Reading nanobody variants against a hemerythrin-like protein

The nanobody in this series covers a helical surface on a hemerythrin-like domain-containing protein from Sphingomonadaceae. Stretches from near both ends of the target chain meet there, forming a patch of alanines and leucines bordered by glutamates and other polar residues.

Target sequence: MIPEFCAEHRALEAQAASLLAIVSAPVPDAAAVAALRWQLAQSLLDHCQREDWLIYDRLLSSGDAIATNIAWRYRQDHGLIGPAFANYIAAWPVGRINRDWVRFRTETEALLAGLAQRIEREEQVLYTHVERILARHRSVA

Starting nanobody: QLQLVESGGGLVQAGGSMRLSCAASRRIVTFSMGWHRQAPGKQRELVAKIGFSSTDYADSVKGRFTISRDNTKNTVYLQMNSLKVEDTAVYYCAARDYFTGDDYWGQGTQVTVSS

Predicted starting complex, target first:
């Protein structure tokens, strides 16, 4: 379970790296942006839905006060990334991307730094508590 | 590409303080940043690193050194207090592109702590 979620993070990071390469170029390429943004949005949505079902719901129903508190806090913080991504896409139609490439690059970098922060916190803190809960169940059997 | 230039090094007496700066040639908001050091005849070692939500320090500098970053100025700092002769080294700024894993290094700045 946790290794699969870490693999999903590596895939999201690779897609983000591709998007950053495009926006770092001096010439606007709004068509390449649109394709990569759509793929990244779908991958992120799928990842967040799987975390909700397989990680957060499990922690929230675990009966462990520490795990429940972490799950509530992280789910609230991480629930903001979907709306942030949607707002980013809505704010940046093709015409605006072409007219204001430098600002688009800056806002893309900021959005992806937020993604990096989420992944970092998930792997350092959240997944550690999931592993603790899973280990506790094994030791009871 | 990312270029890193360290400054602020020099000679300082033991017990003193010094602040190193690392200027980046582009925005660093998607990078993890750090400081490494290499004393004469020794291997380069991690001193401090700063990610997106955390910092980490070598045991030998905990409580004495503080890493910080200012993304609006594309600059990373190392505040060094209570300096010891053992802190004498060339200090290197390091950056890792979070998404590609590519590493970048500065040329280094000499710090010499005299007794």
């Amino acid at each position: 379970m946790i290794p699969e979620f870490c693999a999903e993070h590596r895939a999201l990071e690779a897609q983000a790296a591709s998007l950053l390469a495009i926006v770092s170029a001096p010439v606007p390429d709004a068509a390449a942006v649109a394709a990569l943004r759509w793929q990244l949005a779908q991958s992120l949505l799928d990842h967040c839905q799987r975390e909700d079902w397989l990680i957060y719901d499990r922690l929230l129903s675990s009966g462990d006060a520490i795990a429940t508190n972490i799950a509530w806090r992280y789910r609230q913080d991480h629930g903001l990334i979907g709306p942030a991504f949607a707002n980013y896409i809505a704010a940046w139609p093709v015409g605006r991307i072409n007219r204001d490439w430098v600002r688009f690059r800056t806002e893309t970098e900021a959005l992806l730094a937020g993604l990096a922060q989420r992944i970092e916190r998930e792997e350092q803190v959240l997944y550690t508590h999931v592993e603790r809960i899973l280990a506790r169940h094994r030791s009871v059997a | 590409q990312l270029q890193l230039v360290e400054s602020g090094g020099g000679l300082v007496q033991a017990g003193g303080s010094m602040r190193l700066s690392c200027a980046a040639s582009r925005r660093i908001v998607t990078f993890s940043m750090g400081w490494h050091r290499q004393a004469p005849g020794k291997q380069r070692e991690l001193v401090a690193k700063i990610g997106f939500s955390s910092t980490d320090y070598a045991d030998s500098v905990k409580g004495r050194f503080t890493i910080s970053r200012d993304n609006t100025k594309n600059t990373v700092y190392l505040q060094m207090n209570s300096l010891k002769v053992e802190d004498t080294a060339v200090y290197y700024c390091a950056a890792r592109d979070y998404f590609t894993g590519d590493d970048y290094w500065g040329q280094g700045t000499q710090v010499t702590v005299s007794s």

All structures here are computed, and every verdict on binding is a prediction drawn from them, not a measurement. Residues are numbered sequentially along each chain, without an antibody numbering scheme. Each round makes one mutation in the template, the best-ranked binder so far.

Problem 1. The binder changes F to R at position 99, in CDR3. F99 rests against target E13, A16, A17, L20, L112 and A116. Is this variant predicted to be a weaker or stronger partner for the target?

Solution. Weaker, it appears, so the template stays. The variant cannot be placed reliably on the target. A charged side chain probably suits this largely nonpolar patch poorly.

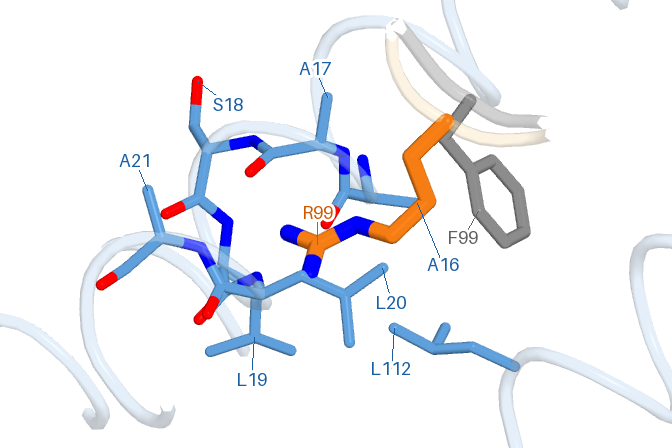
F to R at position 99, overlaid on the template's pose, with the old side chain gray, the new one orange and target residues, including A16, A17, L20 and L112, blue. These views use one predicted model apiece and draw its polar contacts as dashes; only those that persist from model to model count as bonds in the text.

Problem 2. The mutation is S to R at position 53, in CDR2. Binder S53 touches target R121 and hydrogen-bonds to target E120 through both backbone and side chain. How does the variant stack up against the template on predicted binding?

Solution. Behind it, and its binding position is uncertain. Arginine could in principle pair with target E120, but it likely fits poorly where a small hydroxyl serves.

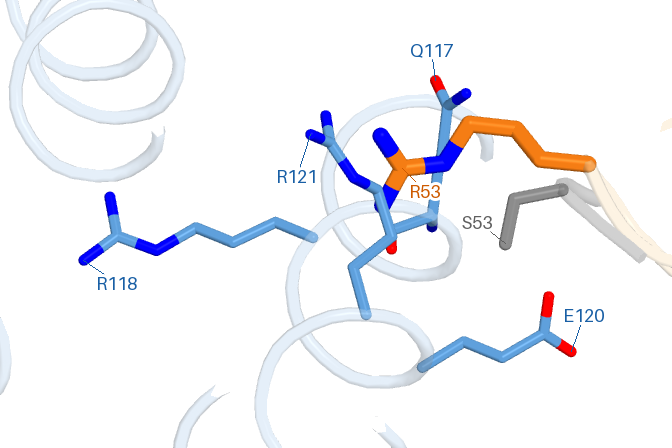
S to R at position 53, overlaid on the template's pose near target Q117, E120 and R121.

Problem 3. The mutation is R to N at position 27, in CDR1. Binder R27 lies against target T106 and forms a salt bridge with target E109. Is it true that this would leave binding unaffected?

Solution. No, binding is predicted to drop. No dependable pose emerges, but short, neutral asparagine cannot form a salt bridge, which may explain the loss.

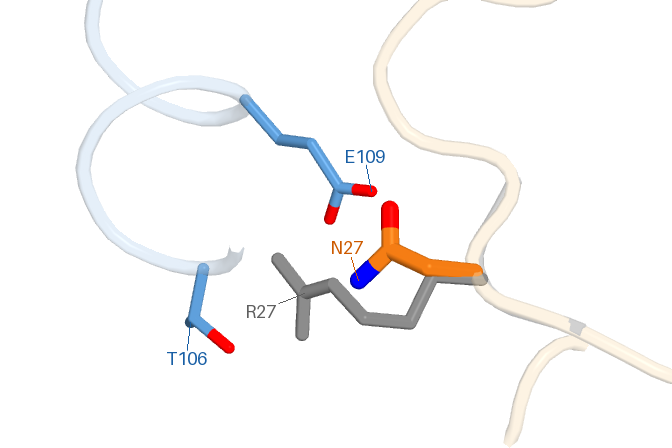
R to N at position 27, overlaid on the template's pose near target T106 and E109.

Problem 4. The mutation is Y to F at position 98, in CDR3. Binder Y98 contacts target E13 and A116 and hydrogen-bonds to that glutamate. Choose one label: beneficial, detrimental or neutral.

Solution. Beneficial, by prediction, and F98 enters the template. The ring loses the hydrogen bond, keeps its packing and also reaches target I119. Nonpolar contact seems to be worth more here than the hydroxyl.

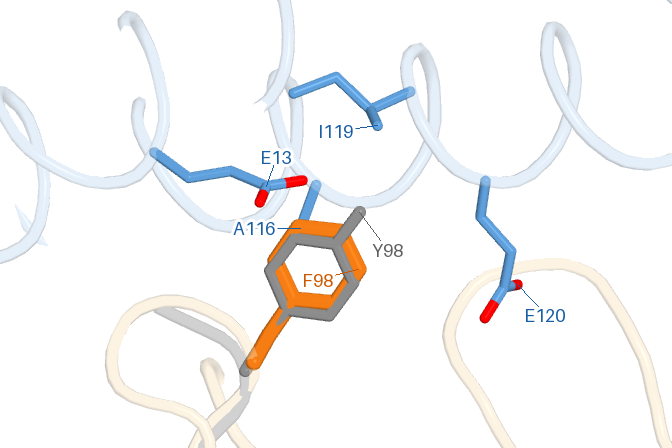
Y to F at position 98, with target E13, A116 and I119.

Problem 5. Binder V29, in CDR1, leans on target E109. How would binding shift if the binder took on V to A at position 29?

Solution. It is expected to weaken sharply, so valine stays. The modelled complex is too uncertain to read. Valine's branches may support the loop against the glutamate's carbon chain in a way a lone methyl cannot.

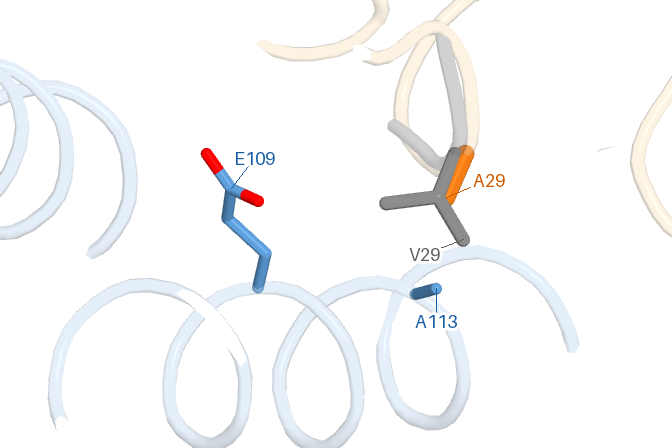
V to A at position 29, overlaid on the template's pose near target E109 and A113.

Problem 6. The mutation is S to W at position 53. In the current template, S53 touches target Q117 and R121 and hydrogen-bonds to target E120. Is the variant a weaker or stronger partner?

Solution. Much weaker, the prediction says, with no trustworthy placement. Tryptophan and arginine both add bulk and remove the hydroxyl, suggesting that this spot needs a small hydrogen-bonding residue.

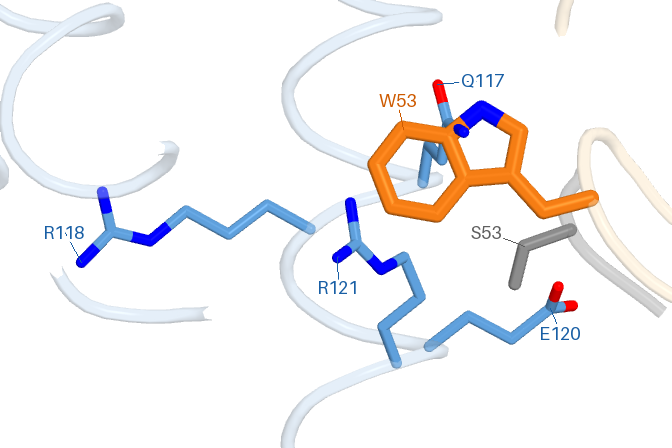
S to W at position 53, overlaid on the template's pose near target Q117, E120 and R121.

Problem 7. The mutation is R to K at position 27, where the template's arginine forms a salt bridge with target E109. How does the variant compare with the template on predicted binding?

Solution. It falls behind. Lysine keeps the bridge and hydrogen-bonds to target T106, while binder S54 gains a hydrogen bond to target E120. However, binder V29 and T30 lose contact with target E109. Charge alone seems insufficient, and arginine may better position the neighbouring residues.

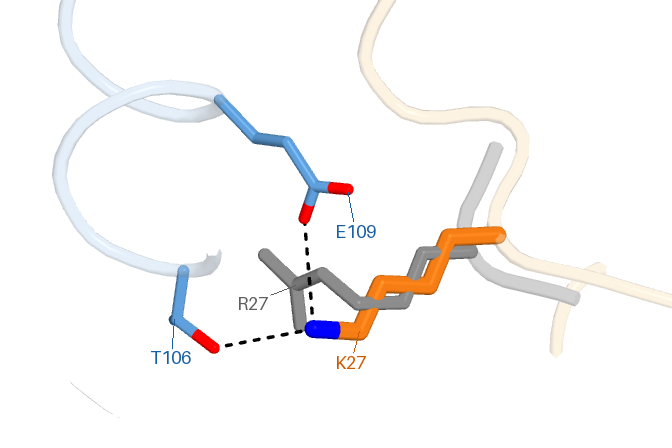
R to K at position 27, with target T106 and E109.

Problem 8. The mutation is F to W at position 52, in CDR2. Binder F52 lies across target A116, Q117 and E120, with a backbone hydrogen bond to the last. Is it true that binding would be unaffected?

Solution. No, computed binding drops, and phenylalanine stays. Tryptophan makes the same contacts, so they do not explain the difference.

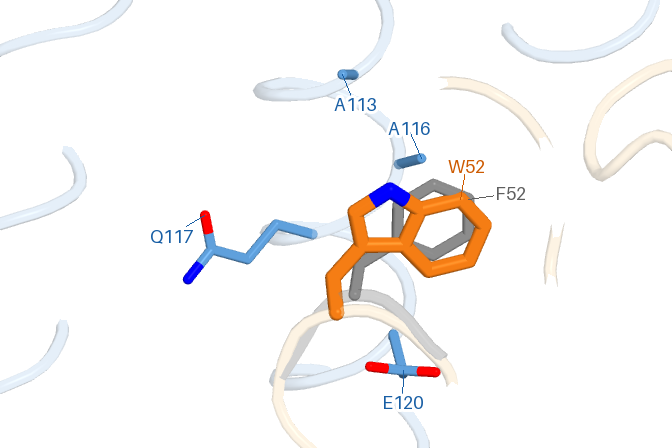
F to W at position 52, with target A116, Q117 and E120.

Problem 9. The mutation is S to D at position 54, in CDR2. Binder S54 hydrogen-bonds to target Q124. Which label fits: beneficial, detrimental or neutral?

Solution. Strongly detrimental, as modelled, and the variant finds no convincing pose. A plausible cause is the added bulk and negative charge close to target E120.

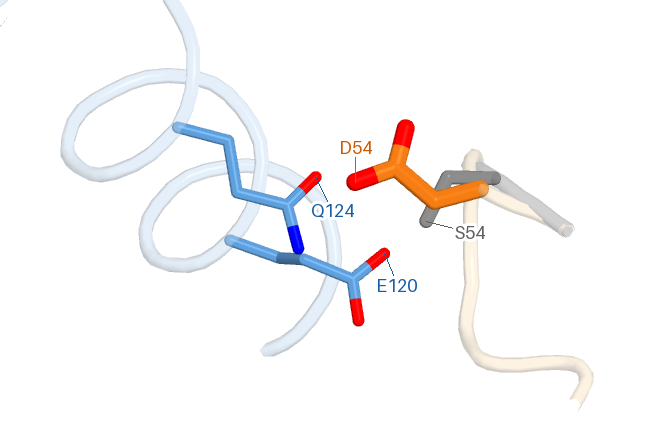
S to D at position 54, overlaid on the template's pose near target E120 and Q124.

Problem 10. Binder G101, in CDR3, makes no consistent contact with the target. How would binding shift with G to H at position 101?

Solution. It is predicted to strengthen, and H101 joins F98 in the template. Histidine hydrogen-bonds to target E13. The gain probably comes from giving that glutamate a polar partner, which binder position 98 no longer supplies.

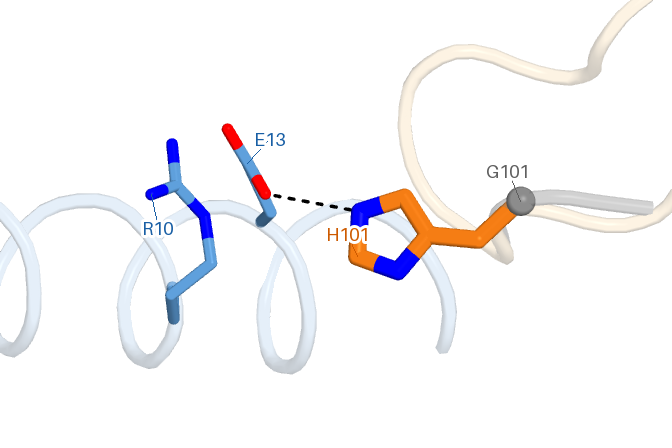
G to H at position 101, with target R10 and E13.

Problem 11. The mutation is F to D at position 99. Binder F99 still covers target E13, A16, A17, L20, L112 and A116. Is the variant a weaker or stronger partner?

Solution. Far weaker, by prediction, with no reliable complex to inspect. Aspartate likely leaves the nonpolar patch uncovered while bringing a like charge toward target E13.

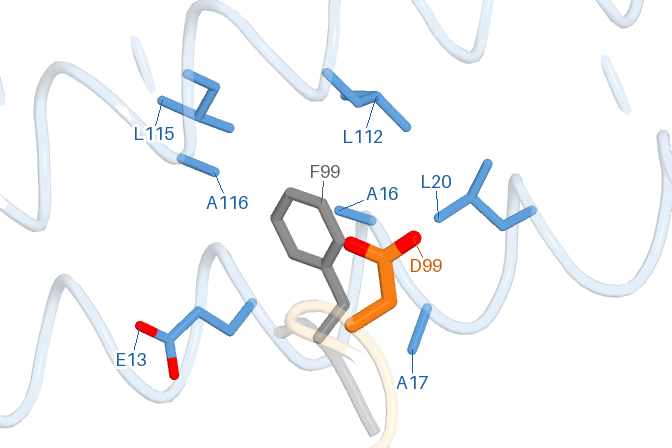
F to D at position 99, overlaid on the template's pose near target E13, L20, L112 and A116.

Problem 12. The mutation is F to W at position 99, replacing the ring on that same alanine and leucine patch. How does the variant stack up against the template on predicted binding?

Solution. Far behind it, and its placement is doubtful. Tryptophan is also aromatic, so the likely trouble is fitting its larger double ring between the target's helices.

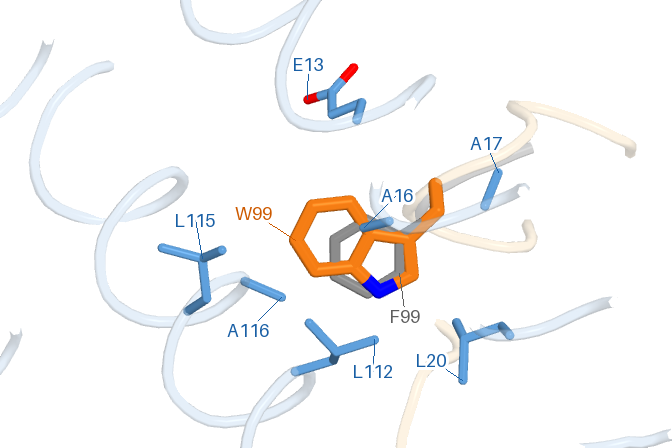
F to W at position 99, with target A16, L20, L112 and A116.

Problem 13. The mutation F to R at position 99 returns, now alongside binder F98 and H101, with the contacts of F99 unchanged from round 1. Is it true that it would leave binding unaffected?

Solution. No, predicted binding drops steeply, again without a credible pose. The neighbouring mutations apparently cannot compensate for putting a charge on the nonpolar patch.

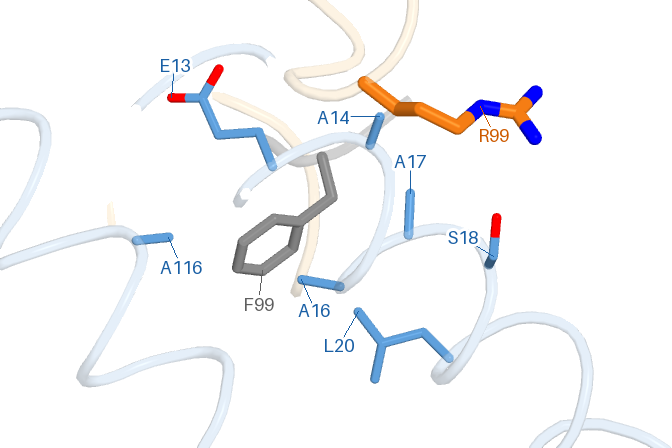
F to R at position 99, with target E13, A17, L20 and A116.

Problem 14. The mutation is G to L at position 51, in CDR2. Binder G51 only grazes target E120. Choose one label: beneficial, detrimental or neutral.

Solution. Highly detrimental, according to the prediction, so glycine stays. With the pose unresolved, contacts offer no explanation. Leucine might crowd or reshape the loop carrying binder F52 and S53.

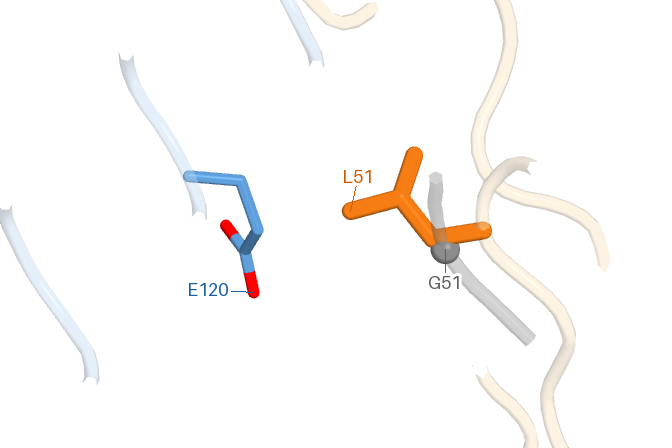
G to L at position 51, with target E120.

Problem 15. Binder F98 sits against target E13, A116 and I119. How would binding shift with F to Y at position 98, now that binder H101 is present?

Solution. It is expected to weaken, and F98 is retained. Tyrosine regains its hydrogen bond to target E13 but loses target I119, and binder H101 loses its own bond to that glutamate. Binder R27 and F52 pick up target T106 and A113, respectively. The template's arrangement seems preferable, with phenylalanine packing and histidine hydrogen-bonding.

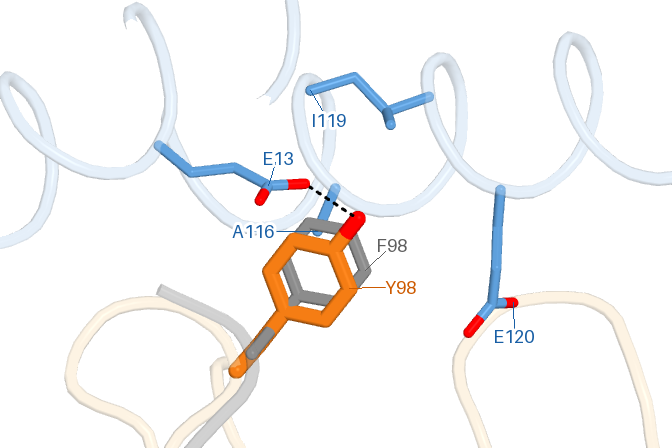
F to Y at position 98, with target E13, A116 and I119.

Problem 16. The mutation is S to G at position 54. In this template, S54 only brushes target E120 and Q124. Is the variant predicted to be a weaker or stronger partner?

Solution. Much stronger, it appears, and G54 is carried forward. Glycine itself hardly meets target E120, but binder T30 now reaches target L20, binder F52 reaches target A113, and binder S53 hydrogen-bonds to the backbone of target Q117. Glycine's small size and backbone freedom may let the binder settle more closely.

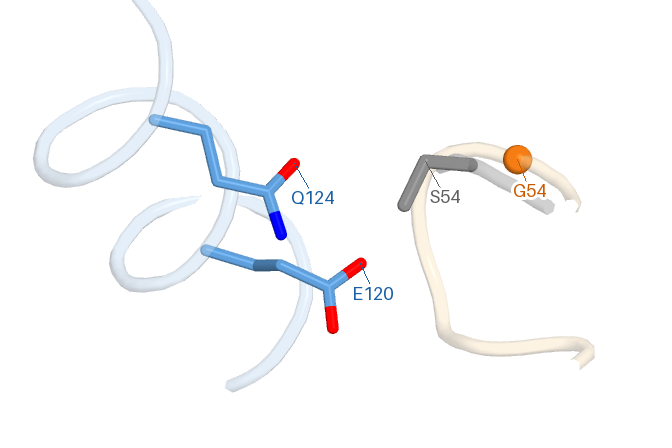
S to G at position 54, with target E120 and Q124.

Problem 17. The mutation is F to Y at position 99, where the binder's ring contacts target E13, A16, A17, L20, L112 and A116. How does the variant stack up against the template on predicted binding?

Solution. Roughly level, so the template stands. Tyrosine keeps those contacts and adds hydrogen bonds to the target backbone at L112 and A116, while binder T30 trades target L20 for L112. The new bonds may just repay the cost of taking the hydroxyl out of water.

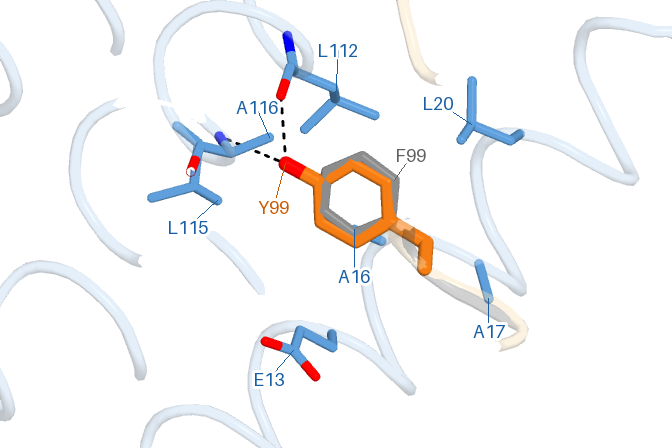
F to Y at position 99, with target E13, L20, L112 and A116.

The best design of the series carries Y to F at position 98, G to H at position 101 and S to G at position 54. It ranks far above the start in predicted binding, and its interface is modelled with confidence.

Final nanobody: QLQLVESGGGLVQAGGSMRLSCAASRRIVTFSMGWHRQAPGKQRELVAKIGFSGTDYADSVKGRFTISRDNTKNTVYLQMNSLKVEDTAVYYCAARDFFTHDDYWGQGTQVTVSS

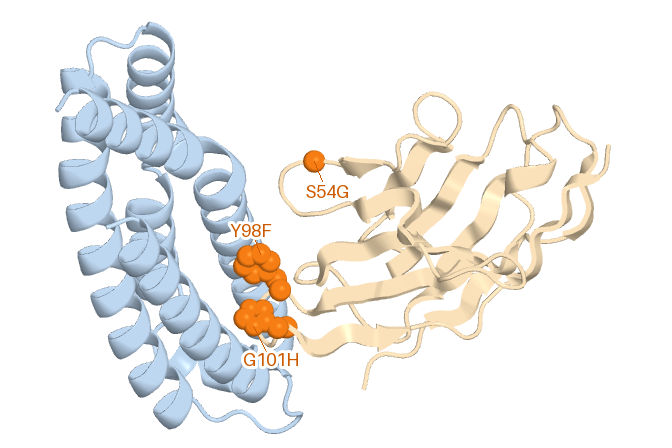
The whole final complex, with the target pale blue, the binder pale orange and the side chains that differ from the start as orange spheres.

The predictions favor a binder that covers the target's nonpolar patch with single aromatic rings and supplies partners for the surrounding glutamates. In CDR3, that means phenylalanine or tyrosine at position 99, phenylalanine at 98 reaching target I119, and histidine at 101 bonding to target E13. In CDR1, arginine at 27 and valine at 29 are preferred around target E109, which the untested binder T30 also touches. In CDR2, phenylalanine at 52 and serine at 53 engage target E120, flanked by glycines at 51 and 54 that matter despite making little contact.

The predictions argue against charged residues at binder position 99, tryptophan at 52 or 99, tyrosine at 98, bulky side chains at 51 or 53, aspartate at 54, alanine at 29, and asparagine or even lysine at 27.